Shaping a minibinder for a Salinicola ASCH domain protein

The target is an ASCH domain-containing protein from Salinicola, possibly one domain of a longer chain, with this sequence: MTQEQREMFTSYLTTLSERARSDVSQVAVEHFCDNEADANDCAALINDGIKRATCALMQSYRAEGSPLPTPGALTLVLDWSQAPVCIVRTTGVEVSAFDQVPETFAYLEGEGDRTYKSWREAHVLFFEREAQRLGLRFSNDTSLVMEHFEKVFP

The starting binder is a 64-residue minibinder with an arginine-rich leading loop and two helices: MIRRRKRKNQTKREKRIWYLAAQLVLELQEILKNDDVSEEERKIIEEMIEILFDIMDFLSESDV

This is the structural model for those sequences.
């Protein structure tokens, strides 16, 4: 963490009860998406309470050896320049095939015009890039990890 | 859409050490605000805070 990121995170911790702080054991520090324009747009949408969900390939978690997020997990959301924007807390995690993602999830993810059509078009392109990077095939039956979250700071 | 993040699969001991480090950071930051801290004490406390954040970063990063 940079000094600016540390300051936002400790400011958040001071707002928590002792009980809530005792449940905190790490914070993920990350920007969204794979390019500057999309990362900055996503950070702003999250900060405005419009983007309330995200999804990733299950195989991305396996390839990195990373555990799935669980309810209560914290993420410090960055813009592309690594500046801290806000903190979100995971509220739910689901696994689904890509073609089984409901229209309501596309709306909660909050990207583009929030329609299922726009969501699907953007995510096909994104997941094809991710699958290529991982040496995998992407298809309608590919498993996604769907994560719901809420902004908790500021 | 998100590229998956590096979350460490922390042991119970690592979770506890991370939490205790974070708590001490908050207490030391409060000392810096509320007391007539000497220049020498301020420097020592600021170094301690830096080390504690380095520990928290280490316990949160994937090693490989």
């Amino acid at each position: 963490m940079t000094q600016e990121q540390r300051e936002m995170f400790t400011s958040y911790l001071t707002t928590l009860s002792e009980r809530a702080r005792s449940d905190v054991s790490q914070v993920a520090v990350e920007h969204f998406c794979d390019n500057e324009a999309d990362a900055n747009d996503c950070a702003a949408l999250i900060n405005d309470g419009i983007k309330r969900a995200t999804c990733a390939l299950m195989q991305s978690y396996r390839a990195e050896g990373s555990p799935l997020p669980t309810p209560g997990a914290l993420t410090l959301v960055l813009d592309w320049s690594q500046a801290p924007v806000c903190i979100v807390r995971t509220t739910g995690v689901e696994v689904s095939a890509f073609d089984q993602v409901p229209e309501t999830f596309a709306y909660l993810e909050g990207e583009g015009d929030r329609t299922y059509k726009s969501w699907r078009e953007a995510h096909v392109l994104f997941f094809e890039r991710e699958a290529q990077r991982l040496g995998l095939r992407f298809s309608n039956d590919t498993s996604l990890v769907m994560e719901h979250f809420e902004k908790v700071f500021p | 859409m998100i590229r998956r993040r590096k979350r460490k699969n922390q042991t119970k001991r690592e979770k506890r050490i991370w939490y205790l480090a974070a708590q001490l950071v908050l207490e030391l930051q409060e000392i810096l605000k509320n007391d007539d801290v000497s220049e020498e004490e301020r420097k020592i406390i600021e170094e301690m805070i830096e080390i504690l954040f380095d520990i928290m970063d280490f316990l949160s990063e994937s090693d490989v």

The site spans a helical face of the target bearing Arg6, Phe9, Leu13 and Arg21, a stretch of loop and strand from Val24 to Asp34, and a region around Glu109, His123 and Phe126. Structures and shifts in binding are all computational predictions, and no measurement confirms them.

Each candidate is made from the current lead, the best design so far. Substituted residues belong to the binder, and the partners they touch belong to the target.

Problem: The backbone of Lys8 hydrogen-bonds to Gln26, and Trp18 lies against Phe9, Val24, Ser25 and Gln26. What happens with valine in place of Lys8 and glutamate in place of Trp18?

Solution: Predicted affinity falls sharply, and no reliable pose emerges. A carboxylate probably suits this partly nonpolar patch poorly, though Val8 may contribute.

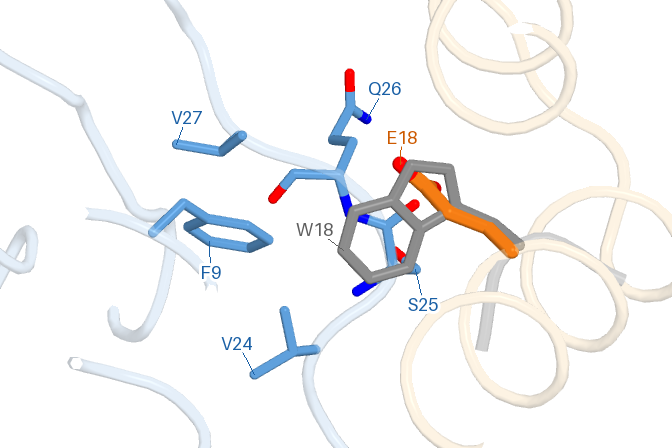
Glutamate (orange) in place of Trp18 (gray), overlaid on the earlier pose, with target Phe9 and Val24 to Val27 in blue. Only one of the repeated predictions is pictured each time, with dashes for its possible hydrogen bonds; the discussion ignores those that don't recur across predictions.

Problem: Gln23 hydrogen-bonds to Arg21. What about glutamate in place of Gln23, with phenylalanine in place of Trp18 against Phe9?

Solution: Predicted affinity falls steeply, leaving the binder's placement uncertain. The smaller ring may cover too little surface, but neither substitution is tested alone.

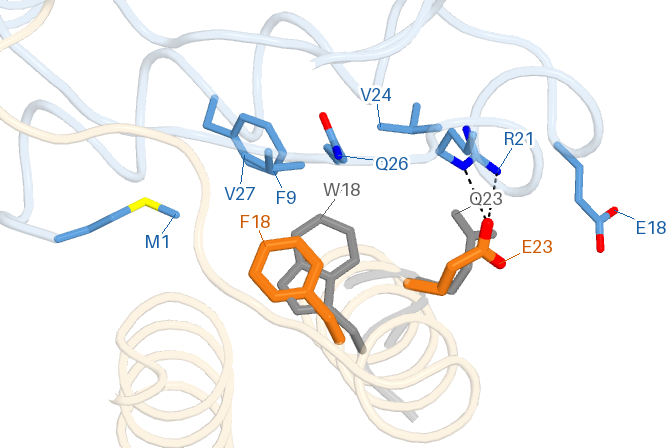
Phenylalanine in place of Trp18 and glutamate in place of Gln23, with target Phe9, Arg21 and Val24.

Problem: Can phenylalanine in place of both Lys8 and Gln23 suit their hydrogen-bond partners, Gln26 and Arg21?

Solution: There is a large fall in predicted affinity, with no dependable pose. Phenylalanine cannot reproduce glutamine's side-chain hydrogen bond, which may be part of the cost.

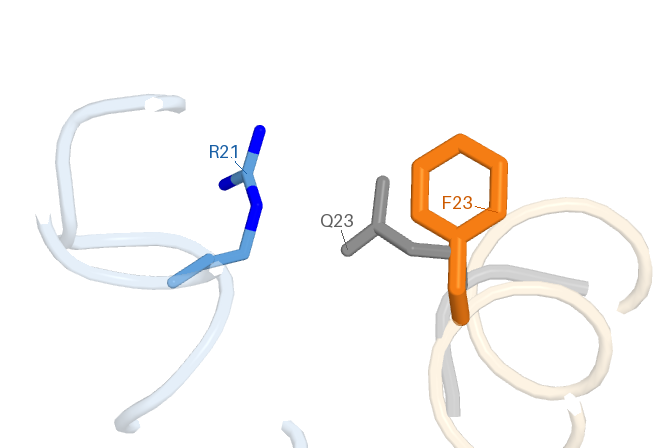
Phenylalanine in place of Gln23, overlaid on the earlier pose beside target Arg21.

Problem: Arg3 rests against the like-charged Arg133, Tyr19 touches Arg21 and Ser22, and Glu50 forms a salt bridge with target Arg6. What follows from lysine in place of Arg3, phenylalanine in place of Tyr19 and aspartate in place of Glu50?

Solution: Predicted affinity falls, although each substitution is conservative. The modelled complex is too uncertain to show why.

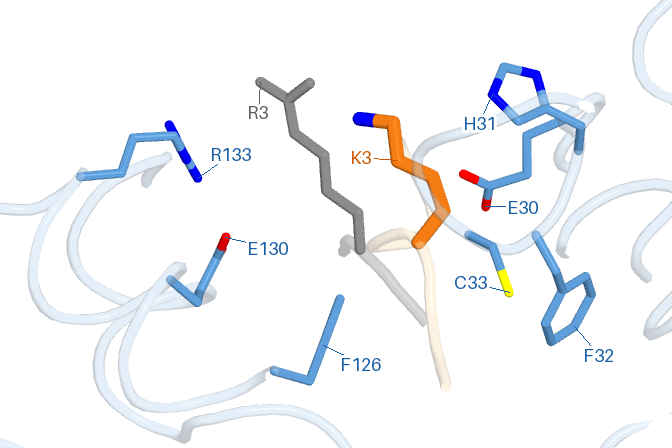
Lysine in place of Arg3, with target Phe126, Glu130 and Arg133.

Problem: What does proline in place of Arg3, next to Arg133, do alone?

Solution: Predicted affinity holds about steady, and the starting design remains the current lead. Pro3 touches Phe126 and Glu130, and its backbone hydrogen-bonds to Ser60. These contacts may offset whatever arginine supplies.

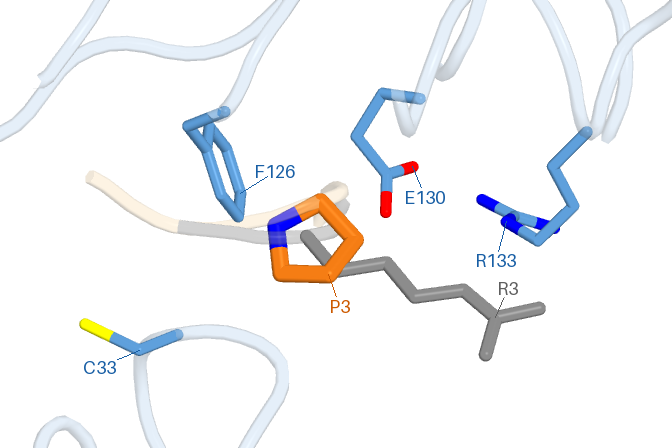
Proline in place of Arg3, with target Cys33, Phe126, Glu130 and Arg133.

Problem: Arg5 makes a salt bridge to Glu30 and a backbone hydrogen bond to Ser66. How does methionine in place of Arg5 fare, together with lysine in place of Arg3 beside Arg133?

Solution: Predicted affinity falls, and the pose is unresolved. Neutral methionine cannot keep the salt bridge, a plausible cost, though lysine may also matter.

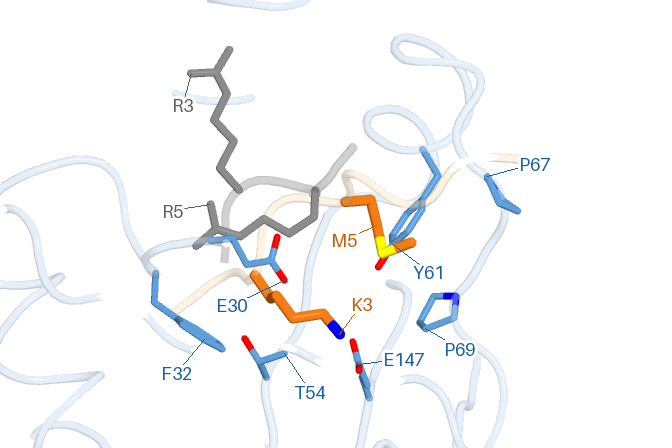
Lysine in place of Arg3 and methionine in place of Arg5, overlaid on the earlier pose with target Glu30, Phe32 and Tyr61.

Problem: Lys6 grazes Ser66, Gln23 hydrogen-bonds to Arg21, and Glu50 pairs with target Arg6. What comes of arginine in place of Lys6, glutamate in place of Gln23 and aspartate in place of Glu50?

Solution: Predicted affinity rises, and this candidate becomes the current lead. Glu23 forms a salt bridge with Arg21, while binder Arg6 still only brushes Ser66. Asp50 keeps the bridge to target Arg6, though binder Asp57 loses its own. The new charge pair is a likely contributor, but the three substitutions share the credit.

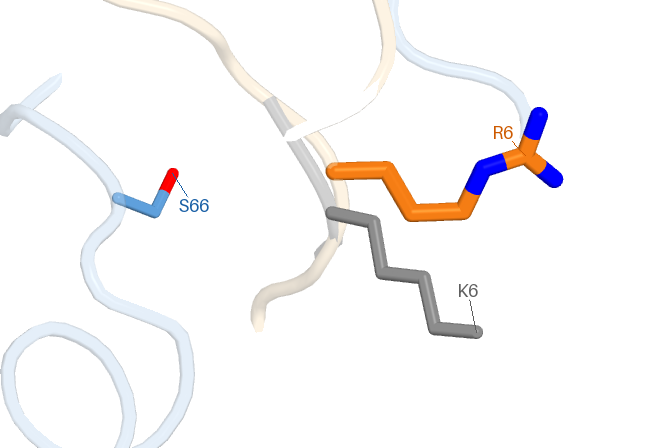
Arginine in place of Lys6, with target Ser66.

Problem: Binder Met1 nestles against Cys33, Ala122, His123 and Phe126, held by backbone hydrogen bonds. What does asparagine in place of Met1 do?

Solution: Predicted affinity falls. Asn1 hydrogen-bonds to Lys51 and Glu111 but no longer reaches Ala122. Its polar bonds apparently do not repay the loss of methionine's longer, nonpolar side chain.

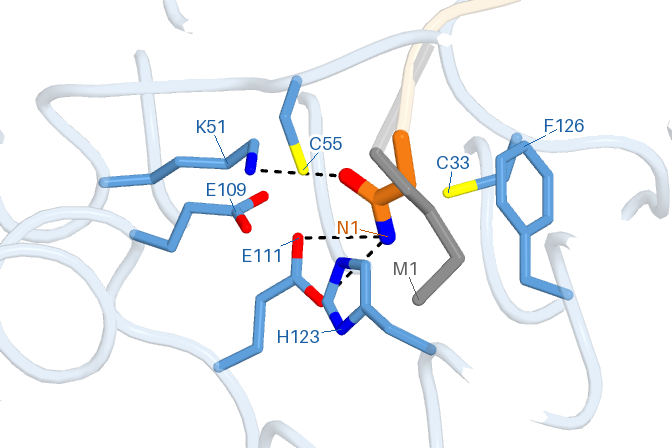
Asparagine in place of Met1, with target Lys51, Glu111, His123 and Phe126.

Problem: Arg7 touches Ala28, Pro67 and Pro69 and hydrogen-bonds to Ser66, Leu74 and Thr75. What about aspartate in place of Arg7, plus lysine in place of Met1 beside Phe126?

Solution: Predicted affinity falls heavily, with no trustworthy pose. Lysine may be unwelcome among the rings around position 1, and aspartate lacks arginine's reach and reverses its charge.

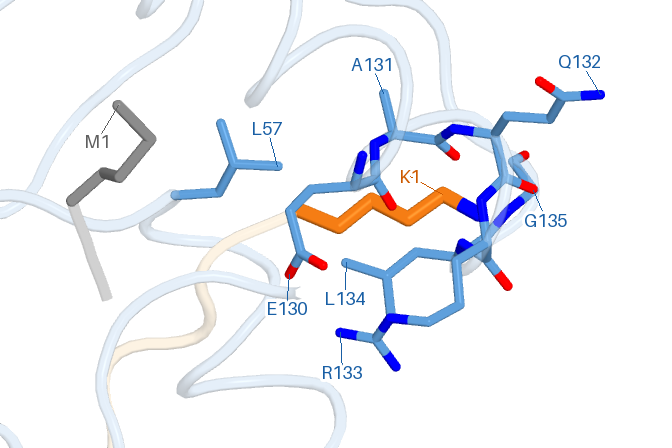
Lysine in place of Met1, overlaid on the earlier pose with target Leu57, Glu130 and Arg133.

Problem: Arg4 bridges to Glu30 and hydrogen-bonds to Tyr61, while Asp54 pairs with target Arg6. How do valine in place of Arg4 and glutamate in place of Asp54 fare?

Solution: The candidate's predicted affinity falls. Val4 sits against Ser60, Tyr61 and Glu64, Glu54 hardly meets target Arg6, and neighbouring loop contacts rearrange. Losing the salt bridges at both positions probably outweighs the gains elsewhere.

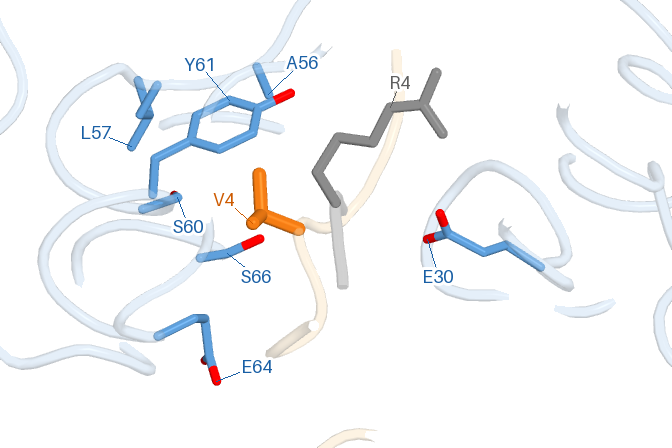
Valine in place of Arg4, with target Glu30, Ser60, Tyr61 and Glu64.

Problem: Lys15 leans on Ser25, and Ala22 just reaches Leu13. What happens with aspartate in place of Lys15 and histidine in place of Ala22?

Solution: A steep fall in predicted affinity follows, and the binder cannot be placed reliably. Aspartate may be a poor stand-in for the long, positive lysine, or histidine may crowd the interface.

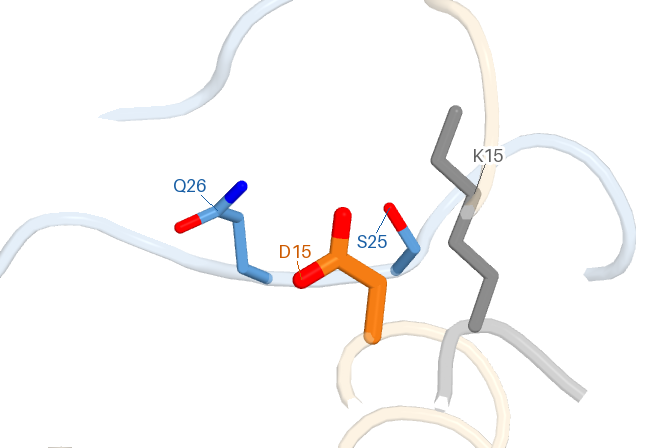
Aspartate in place of Lys15, overlaid on the earlier pose with target Ser25 and Gln26.

Problem: Leu26 lies against Thr10, Leu13 and Arg21, and the Lys8 backbone bonds to Gln26. What results from asparagine in place of Lys8 and glutamate in place of Leu26?

Solution: Predicted affinity falls sharply, without a settled pose. Burying a charge against Leu13 is probably costly even with Arg21 nearby, although Asn8 cannot be excluded.

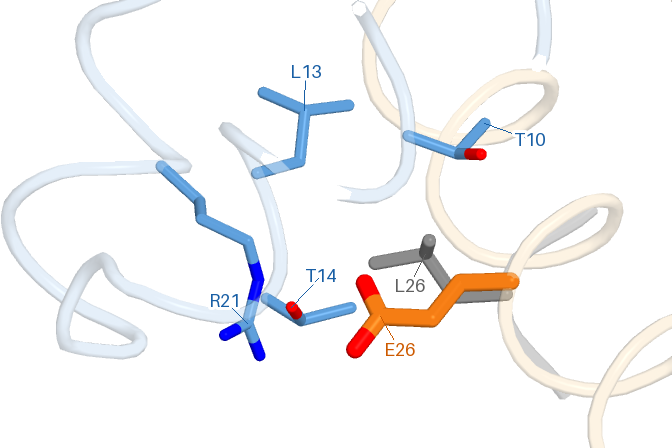
Glutamate in place of Leu26, overlaid on the earlier pose with target Thr10, Leu13 and Arg21.

Problem: Asn9 touches Pro67, Leu26 covers Leu13, and Asp50 pairs with target Arg6. What about leucine in place of Asn9, alanine in place of Leu26 and methionine in place of Asp50?

Solution: Predicted affinity falls far, and no credible pose results. Shrinking a nonpolar contact and removing a salt bridge could both contribute.

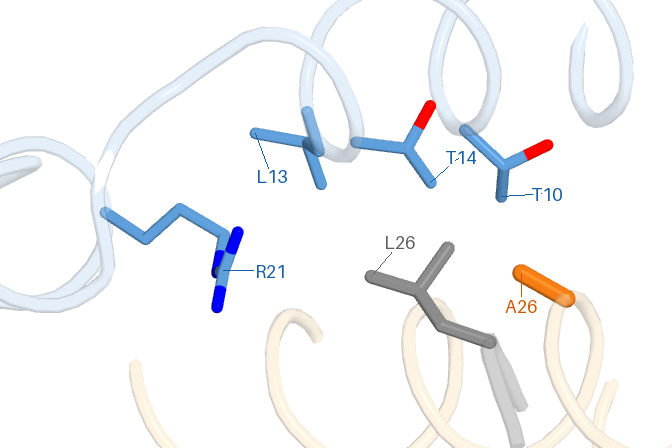
Alanine in place of Leu26, with target Thr10, Leu13, Thr14 and Arg21.

Problem: Arg3 now bridges to Glu130, Lys15 touches Ser25, and Gln29 meets Thr10. What follows from lysine in place of Arg3, histidine in place of Lys15 and glutamate in place of Gln29?

Solution: The fall in predicted affinity is large, and the pose is too doubtful to explain it. Both Lys3 and the loss of Lys15 recur from earlier unfavorable candidates.

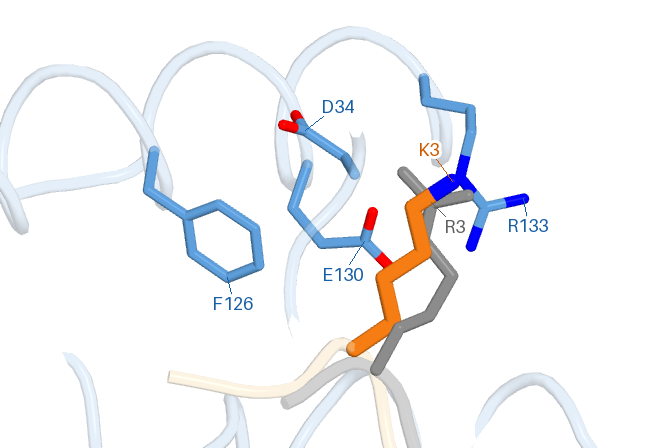
Lysine in place of Arg3, with target Asp34, Phe126, Glu130 and Arg133.

Problem: Gln29 rests on Thr10, while Glu61 has no lasting partner. How do leucine in place of Gln29 and tyrosine in place of Glu61 fare?

Solution: Predicted affinity rises, and both substitutions join the current lead. Leu29 keeps the Thr10 contact, and Tyr61 hydrogen-bonds to the backbone of Val27 and Val29. Binder Arg6 gains contact with Glu64 as binder Arg7 loses several partners. Tyrosine may anchor the second helix, and leucine may suit threonine's methyl group, but their effects are not separated.

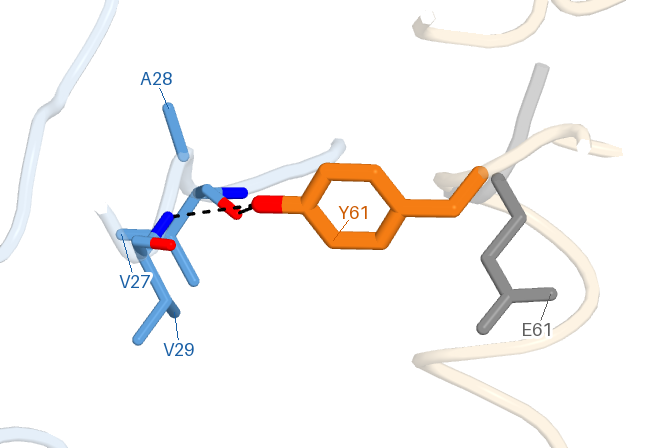
Tyrosine in place of Glu61, with target Val27, Ala28 and Val29.

Problem: Leu29 sits on Thr10. What does phenylalanine in place of Leu29 do?

Solution: Predicted affinity falls. Phe29 also touches Thr10, so the contacts give no explanation, though a rigid ring may fit less comfortably.

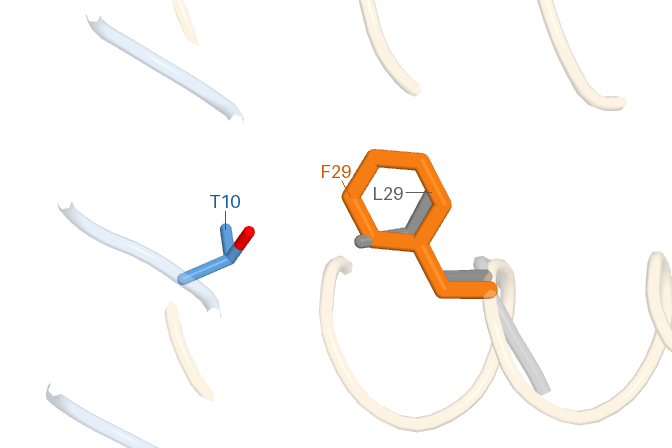
Phenylalanine in place of Leu29, with target Thr10.

Problem: Arg3 pairs with Glu130, Arg7 contacts Ala28 and Ser66, and Phe53 lies against target Met1 and Arg6. What comes of lysine in place of Arg3, glutamine in place of Arg7 and tryptophan in place of Phe53?

Solution: Together they bring a fall in predicted affinity. Gln7 hydrogen-bonds to Gln26 and Val27, and Trp53 additionally reaches Phe9. However, Lys3 only skims Glu30 and Tyr61, and binder Arg4 loses its bridge to Glu30. The loop's lost charge pairs may outweigh the additions.

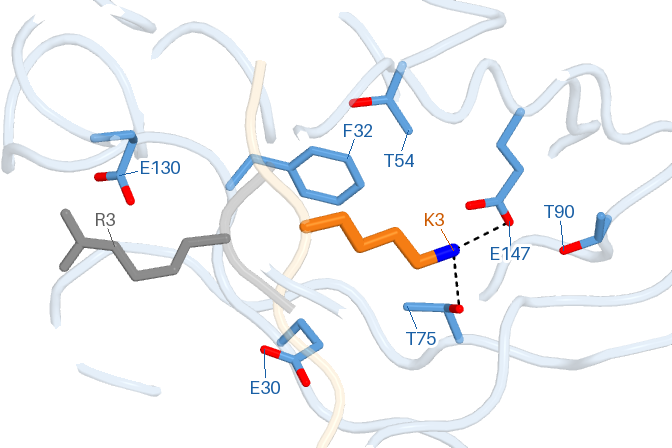
Lysine in place of Arg3, with target Glu30, Phe32, Glu130 and Glu147.

Problem: Lys15 rests against Ser25. What happens with asparagine in place of Lys15 alone?

Solution: Predicted affinity falls sharply. Asn15 still touches Ser25, but binder Gln10 loses its hydrogen bonds to that residue. This only partly explains so large an effect. Together with the aspartate and histidine candidates, it suggests that lysine's length or charge matters.

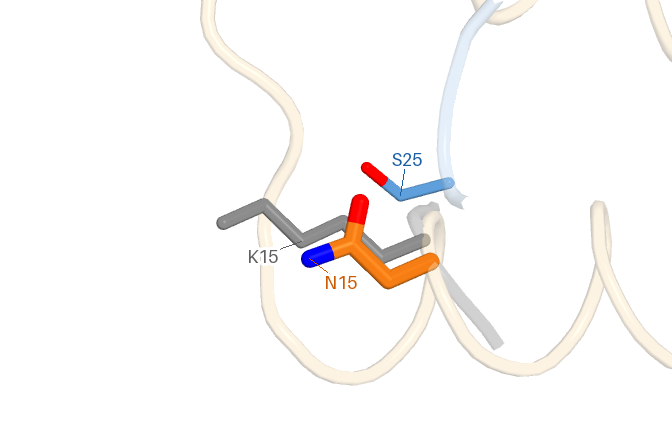
Asparagine in place of Lys15, with target Ser25.

Problem: Binder Ser60 makes only glancing contact with Gln26. What does glutamine in place of Ser60 do?

Solution: Predicted affinity rises, and the substitution is kept. Gln60 lies against Gln26 and hydrogen-bonds to the Val27 backbone, while binder Gln10 gives up its packing against Gln26. The longer side chain probably spans a gap that serine cannot.

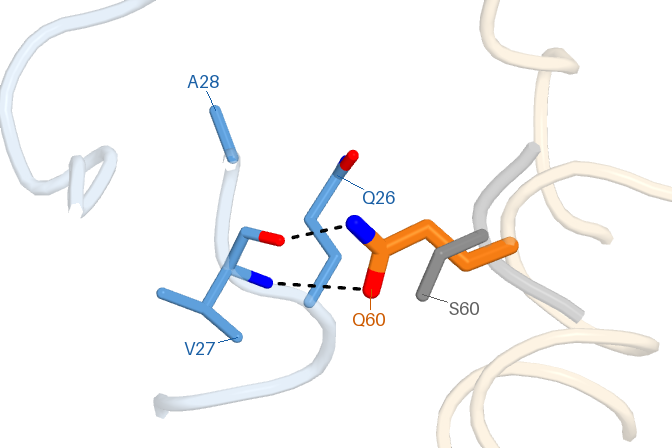
Glutamine in place of Ser60, with target Gln26, Val27 and Ala28.

This last candidate is the best overall, with predicted affinity far above the start. It carries Arg6, Glu23, Leu29, Asp50, Gln60 and Tyr61: MIRRRRRKNQTKREKRIWYLAAELVLELLEILKNDDVSEEERKIIEEMIDILFDIMDFLQYSDV

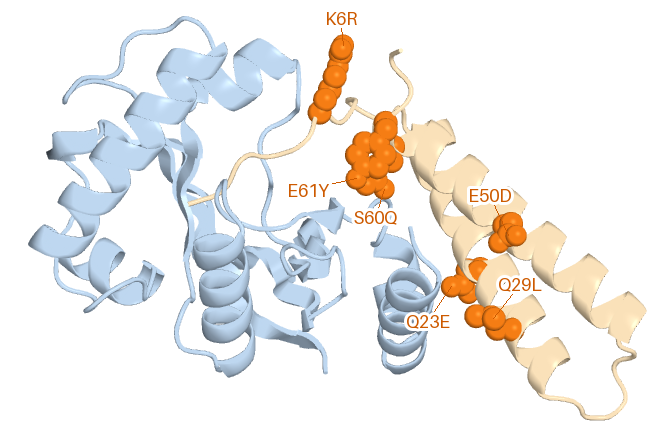
The final complex, with the target pale blue, the binder pale orange and the side chains that differ from the start as orange spheres.

In the binder's leading loop, the predictions favor methionine at position 1 against target His123 and Phe126, and arginines at 3 and 4 facing target Glu130, Glu30 and Glu147. Proline is tolerated at 3. Every candidate with lysine there loses predicted affinity, though it is never tested alone.

Along the first helix, they favor lysine at 15, tryptophan at 18 over target Phe9, and leucines at 26 and 29 near target Thr10. Glutamate at 23 and aspartate at 50, favored as part of a group, face target Arg21 and Arg6. Near the end of the second helix, side chains long enough to hydrogen-bond to the target backbone around Val27 appear useful. The evidence is clearest for Gln60, since Tyr61 arrives with another substitution and is not among the final model's steady contacts.

The predictions argue against charges at the nonpolar contacts of positions 1, 18 and 26, smaller side chains at 15, 18 or 26, phenylalanine at 29, and giving up the loop's salt bridges for extra packing.